# Designing a minibinder for cytochrome b562

The target is cytochrome b562 from Spirabiliibacterium: MLLKNTMKTLFAAALLSASTQVLAHGQISHDMREIMQSTRQALRADDSQSFLSAIDSVIEAAKSSKAQTPHRLADQAPDSEAMQDYQHGMQEFIDTAEQAKRDAEQGKLDDAKAQVQKLYDLRDVYHPKYK

The starting binder is: DEEDEDDEEIFFLLILFANAGIDKNIARKLVKAYREAKSDEEKDALFEEILRVIREYRRKKKK

Predicted structure:
């Protein structure tokens, strides 16, 4: 009885994991685009409510990416060292965004924006393209 | 199209670099090496190495 329920649960989880890996190729890219757009919206917010709406979108997209496997790690086990490194790094990003959210909830909009600005400034490393 | 996907993955790694406190010059070199990789196997190896570098910096930052 218990083993049958465990097997059904593992089967459903395996199907979701496999579907997530197939979809993650496009979903992680979508999440990154969402993070970029919502980070910009947060920096442009002129009140805490607009900032909170934008930062919630950042957090939601980051959590979506954390739940997926980057295609470069697709042949790794879900609990592999490389996957744990990825998920820990994503959790640190989420923690930073959640701190910015708490600052804005306390009315500290400038402090909240300063945390988000650090993430946006990394665009300079990416932007000097390469060609 | 595959270059766009690589760029978005690299951008995500750059966010993780900043949170770990990795120097921008090191990040720039890693991004350059990733873009210059000629095969998916080289990109996979670099991706894993980049995650390892992030972990090492996190270990140092804890102190």
């Amino acid at each position: 009885m218990l083993l049958k329920n465990t097997m059904k649960t593992l089967f459903a989880a395996a199907l979701l994991s496999a579907s997530t890996q197939v979809l993650a190729h496009g979903q992680i890219s979508h999440d990154m685009r969402e993070i970029m757009q919502s980070t910009r919206q947060a920096l442009r917010a002129d009140d805490s409510q607009s900032f909170l709406s934008a930062i919630d979108s950042v957090i939601e997209a980051a959590k979506s990416s954390k739940a997926q496997t980057p295609h470069r790690l697709a042949d790794q086990a879900p609990d592999s060292e490389a996957m744990q490194d990825y998920q820990h790094g994503m959790q640190e990003f989420i923690d930073t965004a959640e701190q910015a959210k708490r600052d804005a909830e306390q009315g500290k909009l400038d402090d909240a924006k300063a945390q988000v600005q650090k993430l946006y400034d990394l665009r300079d490393v990416y932007h000097p393209k390469y060609k | 199209d595959e270059e766009d996907e690589d760029d978005e993955e690299i951008f995500f790694l750059l966010i993780l670099f900043a949170n770990a406190g990795i120097d921008k010059n090191i990040a720039r070199k890693l991004v350059k090496a990733y873009r210059e990789a000629k095969s998916d196997e080289e990109k996979d190896a670099l991706f894993e190495e980049i995650l390892r570098v992030i972990r090492e910096y996190r270990r140092k930052k804890k102190k």

Every structure and binding outcome here is a computed prediction, with no experimental measurement behind it.

## The binder's three helices

As a variant of the starting binder, our first incumbent, the design with L14R, R35K and D44A is predicted to bind about equally well. Neither sequence settles into a reliable position on the target, so there are no contacts to compare. The incumbent stays.

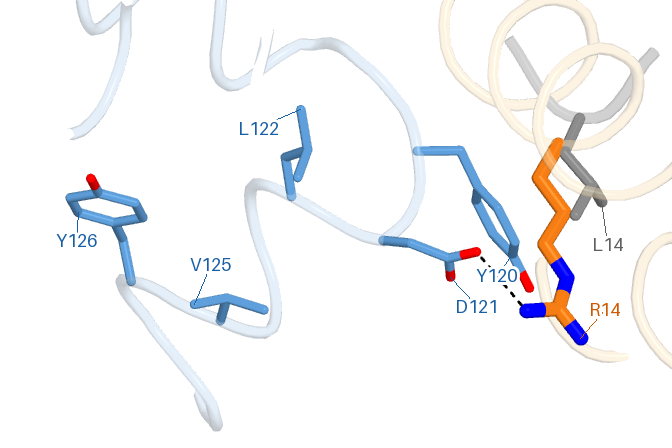
L14R near target Leu122, Val125 and Tyr126, with the old side chain in gray, the new one in orange and target residues in blue. Each close-up shows one of several predicted models, with close polar atoms joined by dashes; the text counts only contacts that most of the models share.

Making D6E, E8D and K43W in the binder is expected to lower affinity. The first two edits change only the length of an acidic side chain, while the third trades a charge for a large ring. With placement still uncertain, contacts cannot explain the loss, and the edits are dropped.

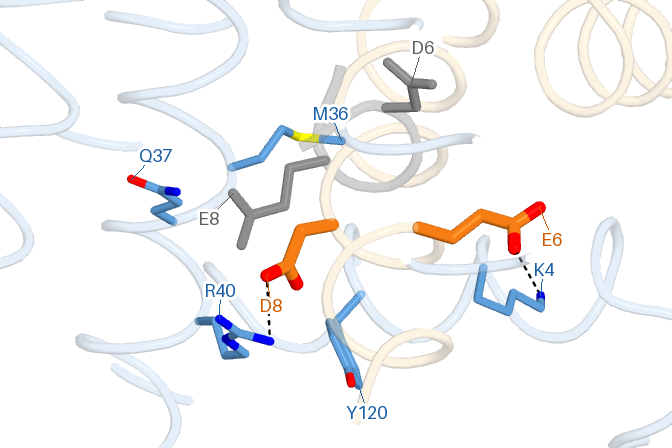
E8D and D6E near target Met36, Gln37 and Arg40, with the old binder laid onto the new pose.

Predicted affinity following N19L, Y34F and L51R turns out essentially unchanged. This design does acquire a defined position: binder Leu19 rests against target Glu92, Phe93 and Thr96, binder Arg51 forms a salt bridge with target Asp85, and binder Phe34 grazes target Arg72. Plausible contacts alone do not ensure a gain, and the incumbent remains.

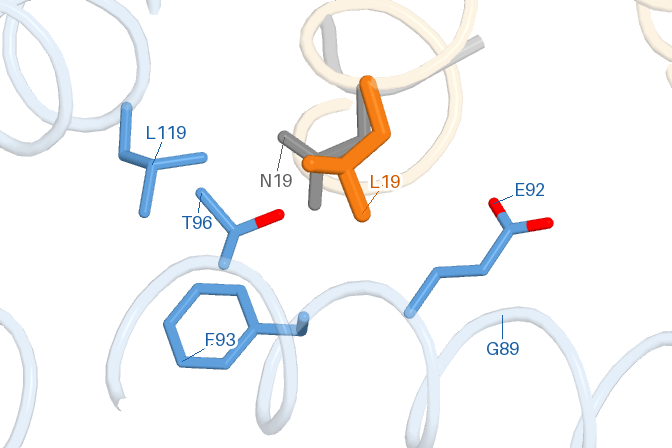
N19L beside target Glu92, Phe93 and Thr96.

As for E5S and E48N, the binder ends up binding about as well as before in the model. Removing two negative charges leaves its placement unresolved, and neither edit is kept.

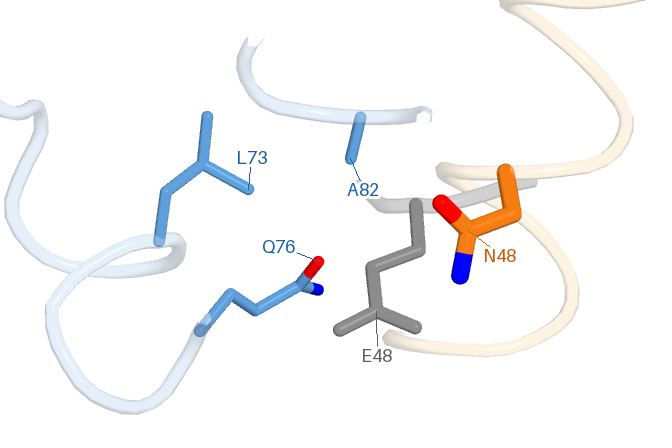
E48N near target Leu73, Gln76 and Ala82.

## Helix 1 and the surface around target Tyr86 and Phe93

With L16I and N19A in place, the binder is predicted to outbind the incumbent by a wide margin. It now docks convincingly, with binder Ile16 against target Tyr86 and Gly89, and binder Ala19 against target Glu92 and Phe93. Alanine is small and favors a helix more than asparagine does, so it may let helix 1 lie close to the target. The edits arrive together, however, and neither can claim the gain alone. This design becomes the incumbent.

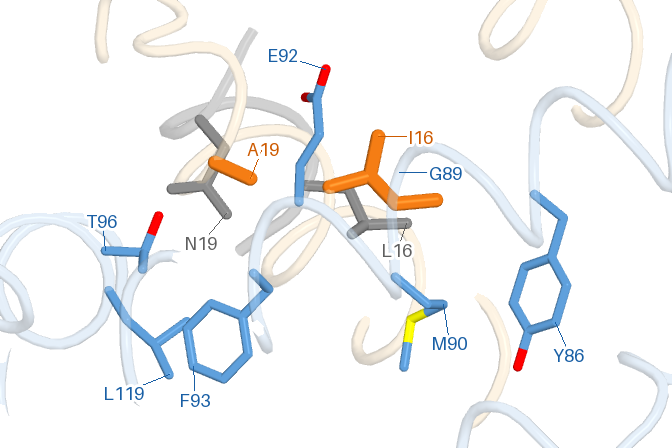
N19A and L16I facing target Tyr86, Gly89, Glu92 and Phe93.

Here is the verdict on the F12I, E48V and K61R variant: it is predicted to bind far better. Binder Ile12 keeps the phenylalanine's contacts with target Ile28, Pro70 and Tyr86, exchanging Ser65 and Met90 for Met32. Binder Val48 still touches target Ala82 but lacks the glutamate's hydrogen bond to Gln76, and position 61 makes no lasting contact either way.

Elsewhere, binder Ile15 gains target Met32 and Ile35, and binder Asp7 hydrogen-bonds to target Tyr126, while a few other contacts lapse. The smaller side chain at 12 may help helix 1 seat among these nonpolar residues, though its effect is not isolated. All three edits pass into the new incumbent.

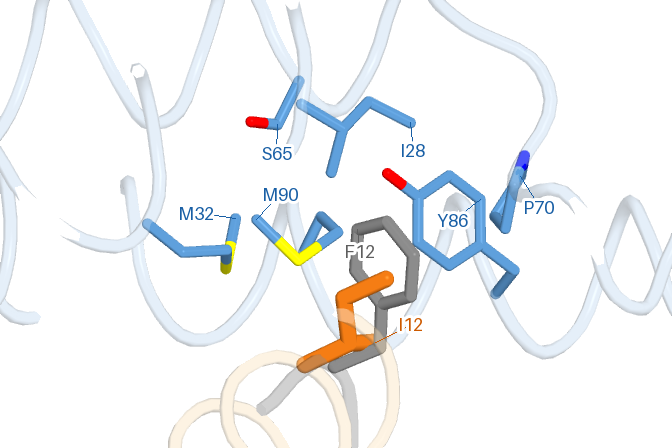
F12I among target Ile28, Met32, Pro70 and Tyr86.

## Helix 2 and the target's C-terminal stretch

As a variant of the incumbent, the design with K24R, R35Q and E41K is an equally effective binder by prediction. Binder Arg24 keeps the lysine's hydrogen bond to the backbone of target Asp121, but loses its Asp124 salt bridge and Leu122 packing. Binder Gln35 gives up a hydrogen bond to the backbone of target Tyr126, and position 41 stays off the target. The lost interactions seem dispensable, but the design offers no reason to switch.

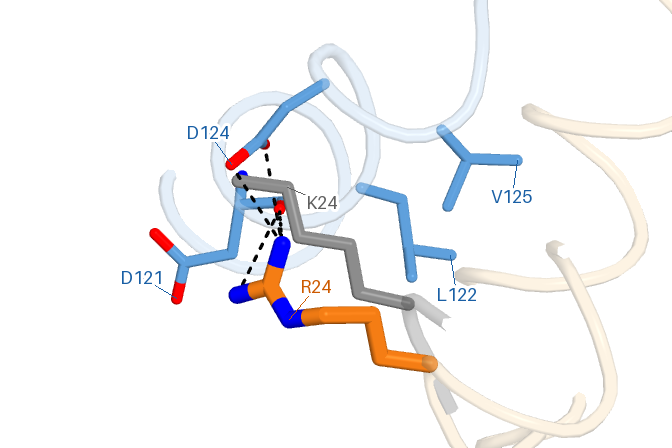
K24R near target Asp121, Leu122 and Asp124.

Introducing D7T, A27L and R35K is expected to lower affinity. Binder Thr7 loses the aspartate's hydrogen bond and packing with target Tyr126, and binder Lys35 only brushes that residue. Binder Leu27 presses on target Leu122 and Val125, which alanine scarcely reached, while binder Arg28 loses Val125. Since the previous design tolerates losing the bond from position 35, the edits at 7 and 27 are likelier causes. None is kept.

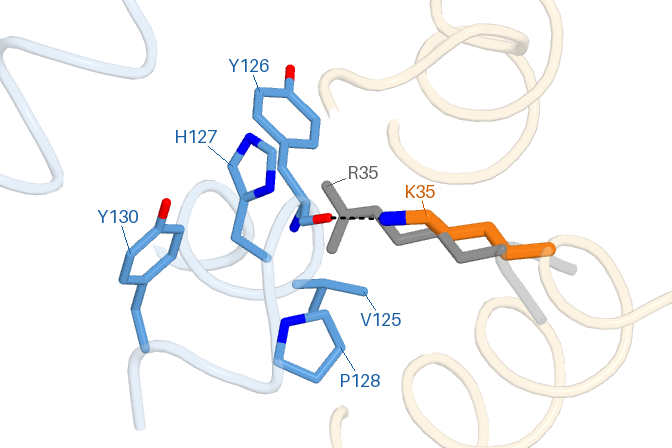
R35K near target Val125, Tyr126 and Pro128.

Computed affinity following I22V and A27L turns out lower. Binder Ile22, in a loop, makes a backbone hydrogen bond to target Lys118 that disappears with valine, and binder Leu27 again meets target Leu122 and Val125. Both designs containing A27L lose ground, suggesting that leucine crowds this spot, although it is never tested alone. The incumbent stands.

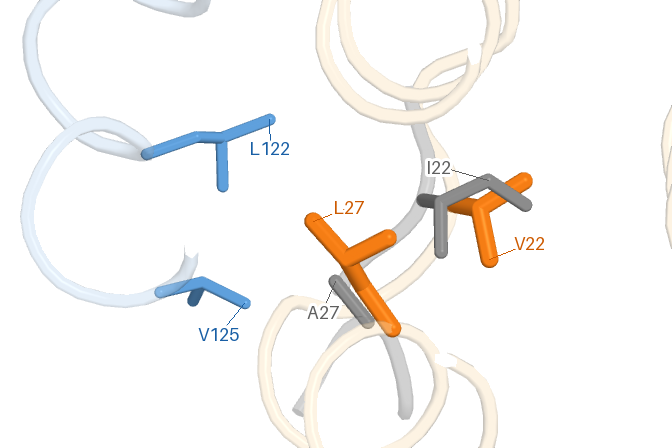
A27L and I22V, shown with target Leu122 and Val125.

As for K24R and Y34W, the binder ends up with weaker predicted binding. Binder Arg24 loses the same contacts as before, while binder Trp34 lies against target Arg72 without the tyrosine's hydrogen bond. K24R was tolerated earlier, so suspicion falls on the bulkier ring and its missing hydroxyl. Both edits are discarded.

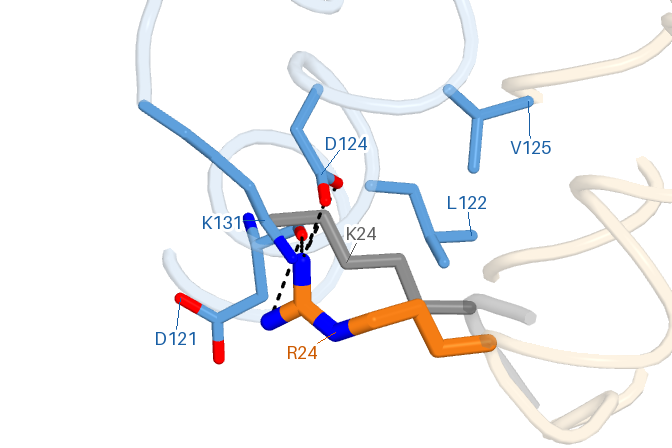
K24R beside target Asp121, Leu122 and Asp124.

## Helix 1 and its neighbors

With L14I and D44Y in place, the binder is predicted to underperform the incumbent. Binder Ile14 adds target Leu122 to the leucine's contacts with Val125 and Tyr126. Binder Tyr44 replaces a salt bridge to target Arg72 with packing, hydrogen-bonds to target Gln76, and removes a negative charge near target Asp75. These contacts do not readily explain the loss; branching at 14 or bulk at 44 may fit poorly. The incumbent is retained.

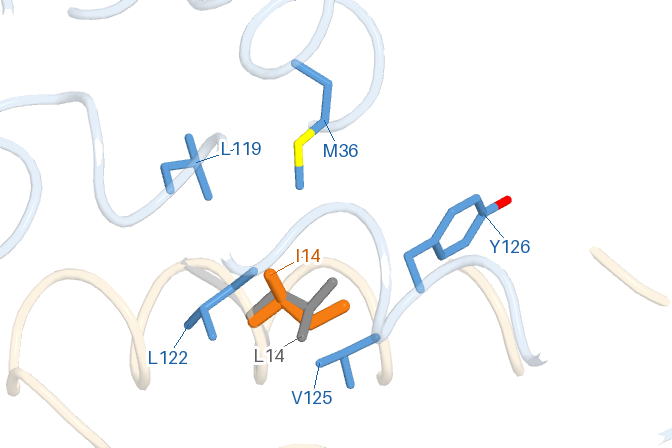
L14I against target Leu122, Val125 and Tyr126.

Here is how the E3W, D4W and K32V variant fares: it is predicted to bind about the same. None of the original side chains holds a steady contact. Binder Trp3 now reaches target Arg123, Tyr126 and His127, hydrogen-bonding to the last, while binder Trp4 skims Tyr126 and binder Val32 stays clear. Binder Lys24 meanwhile loses its bond to target Asp121. Extra aromatic surface at the rim brings no net benefit and is not adopted.

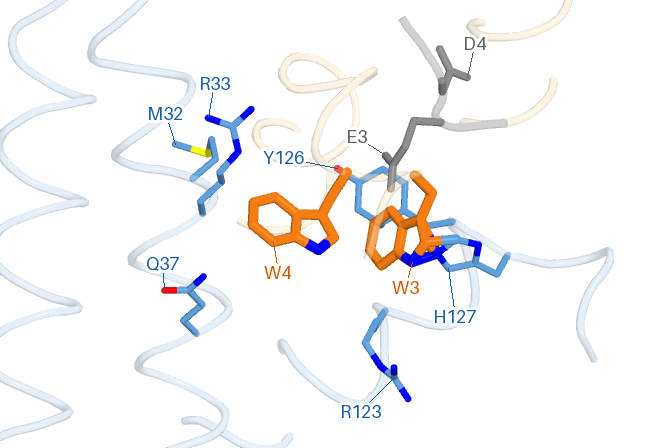
E3W and D4W near target Arg123, Tyr126 and His127.

As a variant of the incumbent, the design with I10E, F17K and I22F is predicted to be a far weaker binder. Binder Glu10 barely reaches target Tyr126, against which isoleucine packed. Binder Lys17 engages target Leu122 and Tyr126 more than phenylalanine did, and binder Phe22 trades the backbone bond to target Lys118 for packing on Thr96, Leu119 and Leu122. The whole binder shifts, and its Asp7 leaves target Tyr126. Two new charges and a large ring beside a nonpolar surface plausibly disturb the fit, so the incumbent stays.

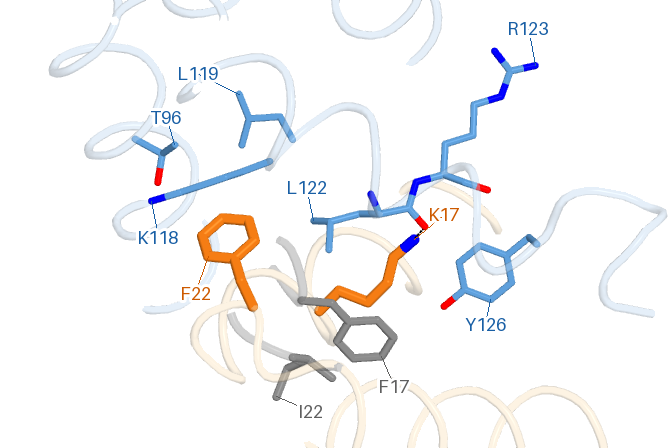
F17K and I22F near target Thr96, Leu119, Leu122 and Tyr126.

Placing I15N and D44S in the binder is expected to leave affinity intact. Binder Ile15 touches target Met32, Ile35, Met90, Phe93 and Leu119, whereas Asn15 retains only Phe93. Binder Ser44 gives up the salt bridge with target Arg72. Small gains elsewhere, including a hydrogen bond from binder Arg58 to target His88, may compensate, but the tolerance is surprising. It also suggests that the lost salt bridge alone does not explain the design containing D44Y. Neither edit is kept.

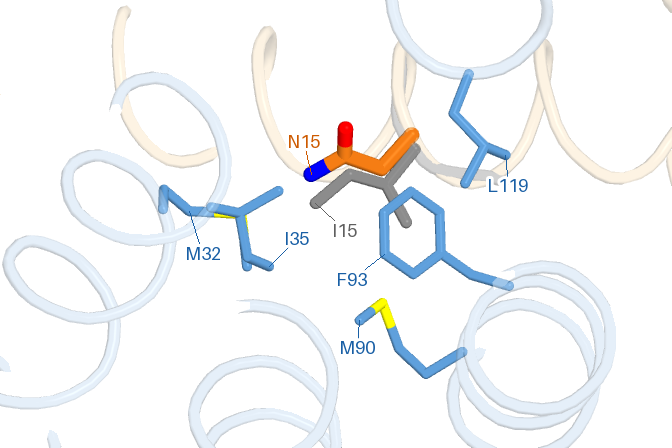
I15N facing target Met32, Ile35, Met90, Phe93 and Leu119.

## Helix 3 and the surface from target Arg72 to Glu92

Predicted affinity following K43D, F47Q and R58N turns out far lower. In the incumbent, binder Lys43 and Phe47 lie against target Arg72, with Phe47 also covering Leu73. Binder Arg58 rests on target His88 and pairs with Glu92. The variant has no reliable docking position at all, suggesting that helix 3 helps anchor the complex, though the edits cannot be separated. The incumbent holds.

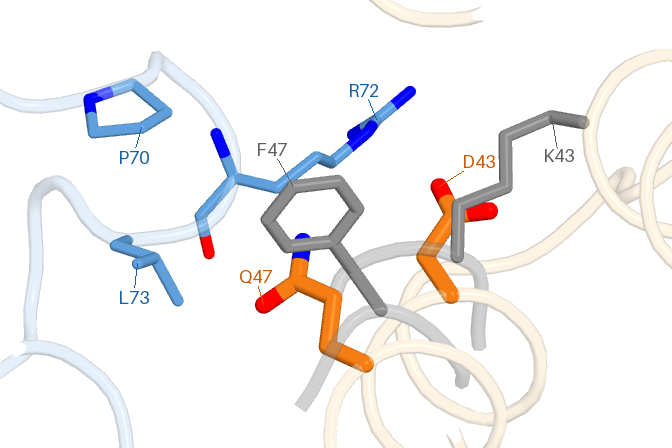
F47Q and K43D near target Pro70, Arg72 and Leu73, with the variant laid onto the earlier design's pose.

As for I16L and R35E, the binder ends up with about the same predicted affinity. Binder Leu16 keeps contact with target Gly89 and adds Met90, while binder Glu35 packs against target Tyr126 without the arginine's hydrogen bond. Restoring leucine with no evident cost hints that N19A contributed more than L16I to their shared gain. The incumbent is unchanged.

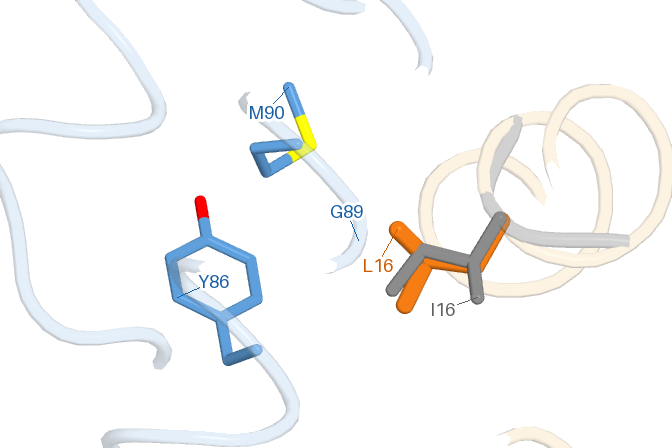
I16L beside target Tyr86, Gly89 and Met90.

## The whole interface

The best design carries F12I, L16I, N19A, E48V and K61R. It has a confidently modelled interface and is predicted to bind far better than the start.

Its sequence is: DEEDEDDEEIFILLIIFAAAGIDKNIARKLVKAYREAKSDEEKDALFVEILRVIREYRRKRKK

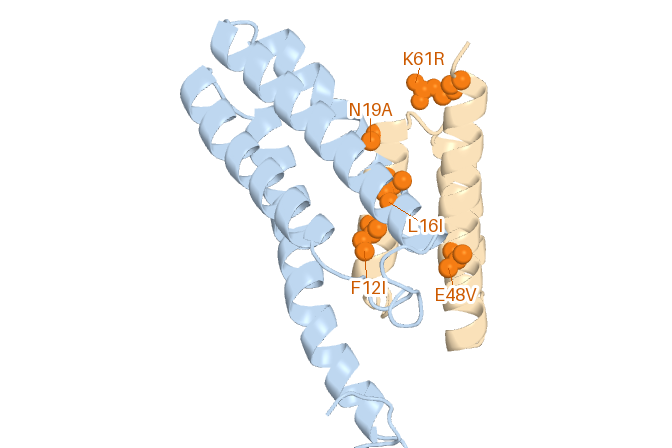
The final complex, with the target in pale blue, the binder in pale orange and side chains that differ from the start as orange spheres.

The predictions favor a largely nonpolar face on binder helix 1, with compact Ile12 against target Ile28, Met32 and Tyr86, isoleucine or leucine at 16 over target Gly89, and small Ala19 beside target Phe93. Binder Ile10, Phe11 and Leu14 pack against target Tyr126, to which binder Asp7 hydrogen-bonds. Binder Ile15 is central, yet asparagine is tolerated there in the one combination tried.

Along the other edge, they favor keeping binder Tyr34, Lys43 and Phe47 around target Arg72, nonpolar Val48 at target Ala82, and binder Arg55 and Arg58 opposite target Glu81, Asp85 and Glu92. The polar contacts at binder positions 24, 35 and 44 appear more negotiable.

The predictions disfavor designs that add bulk at binder positions 22, 27, 34 or 44, put charges at 10 and 17, or strip helix 3 of its contacts. Each warning rests on combined edits, but together they suggest that a close fit matters more to this target than additional contacts.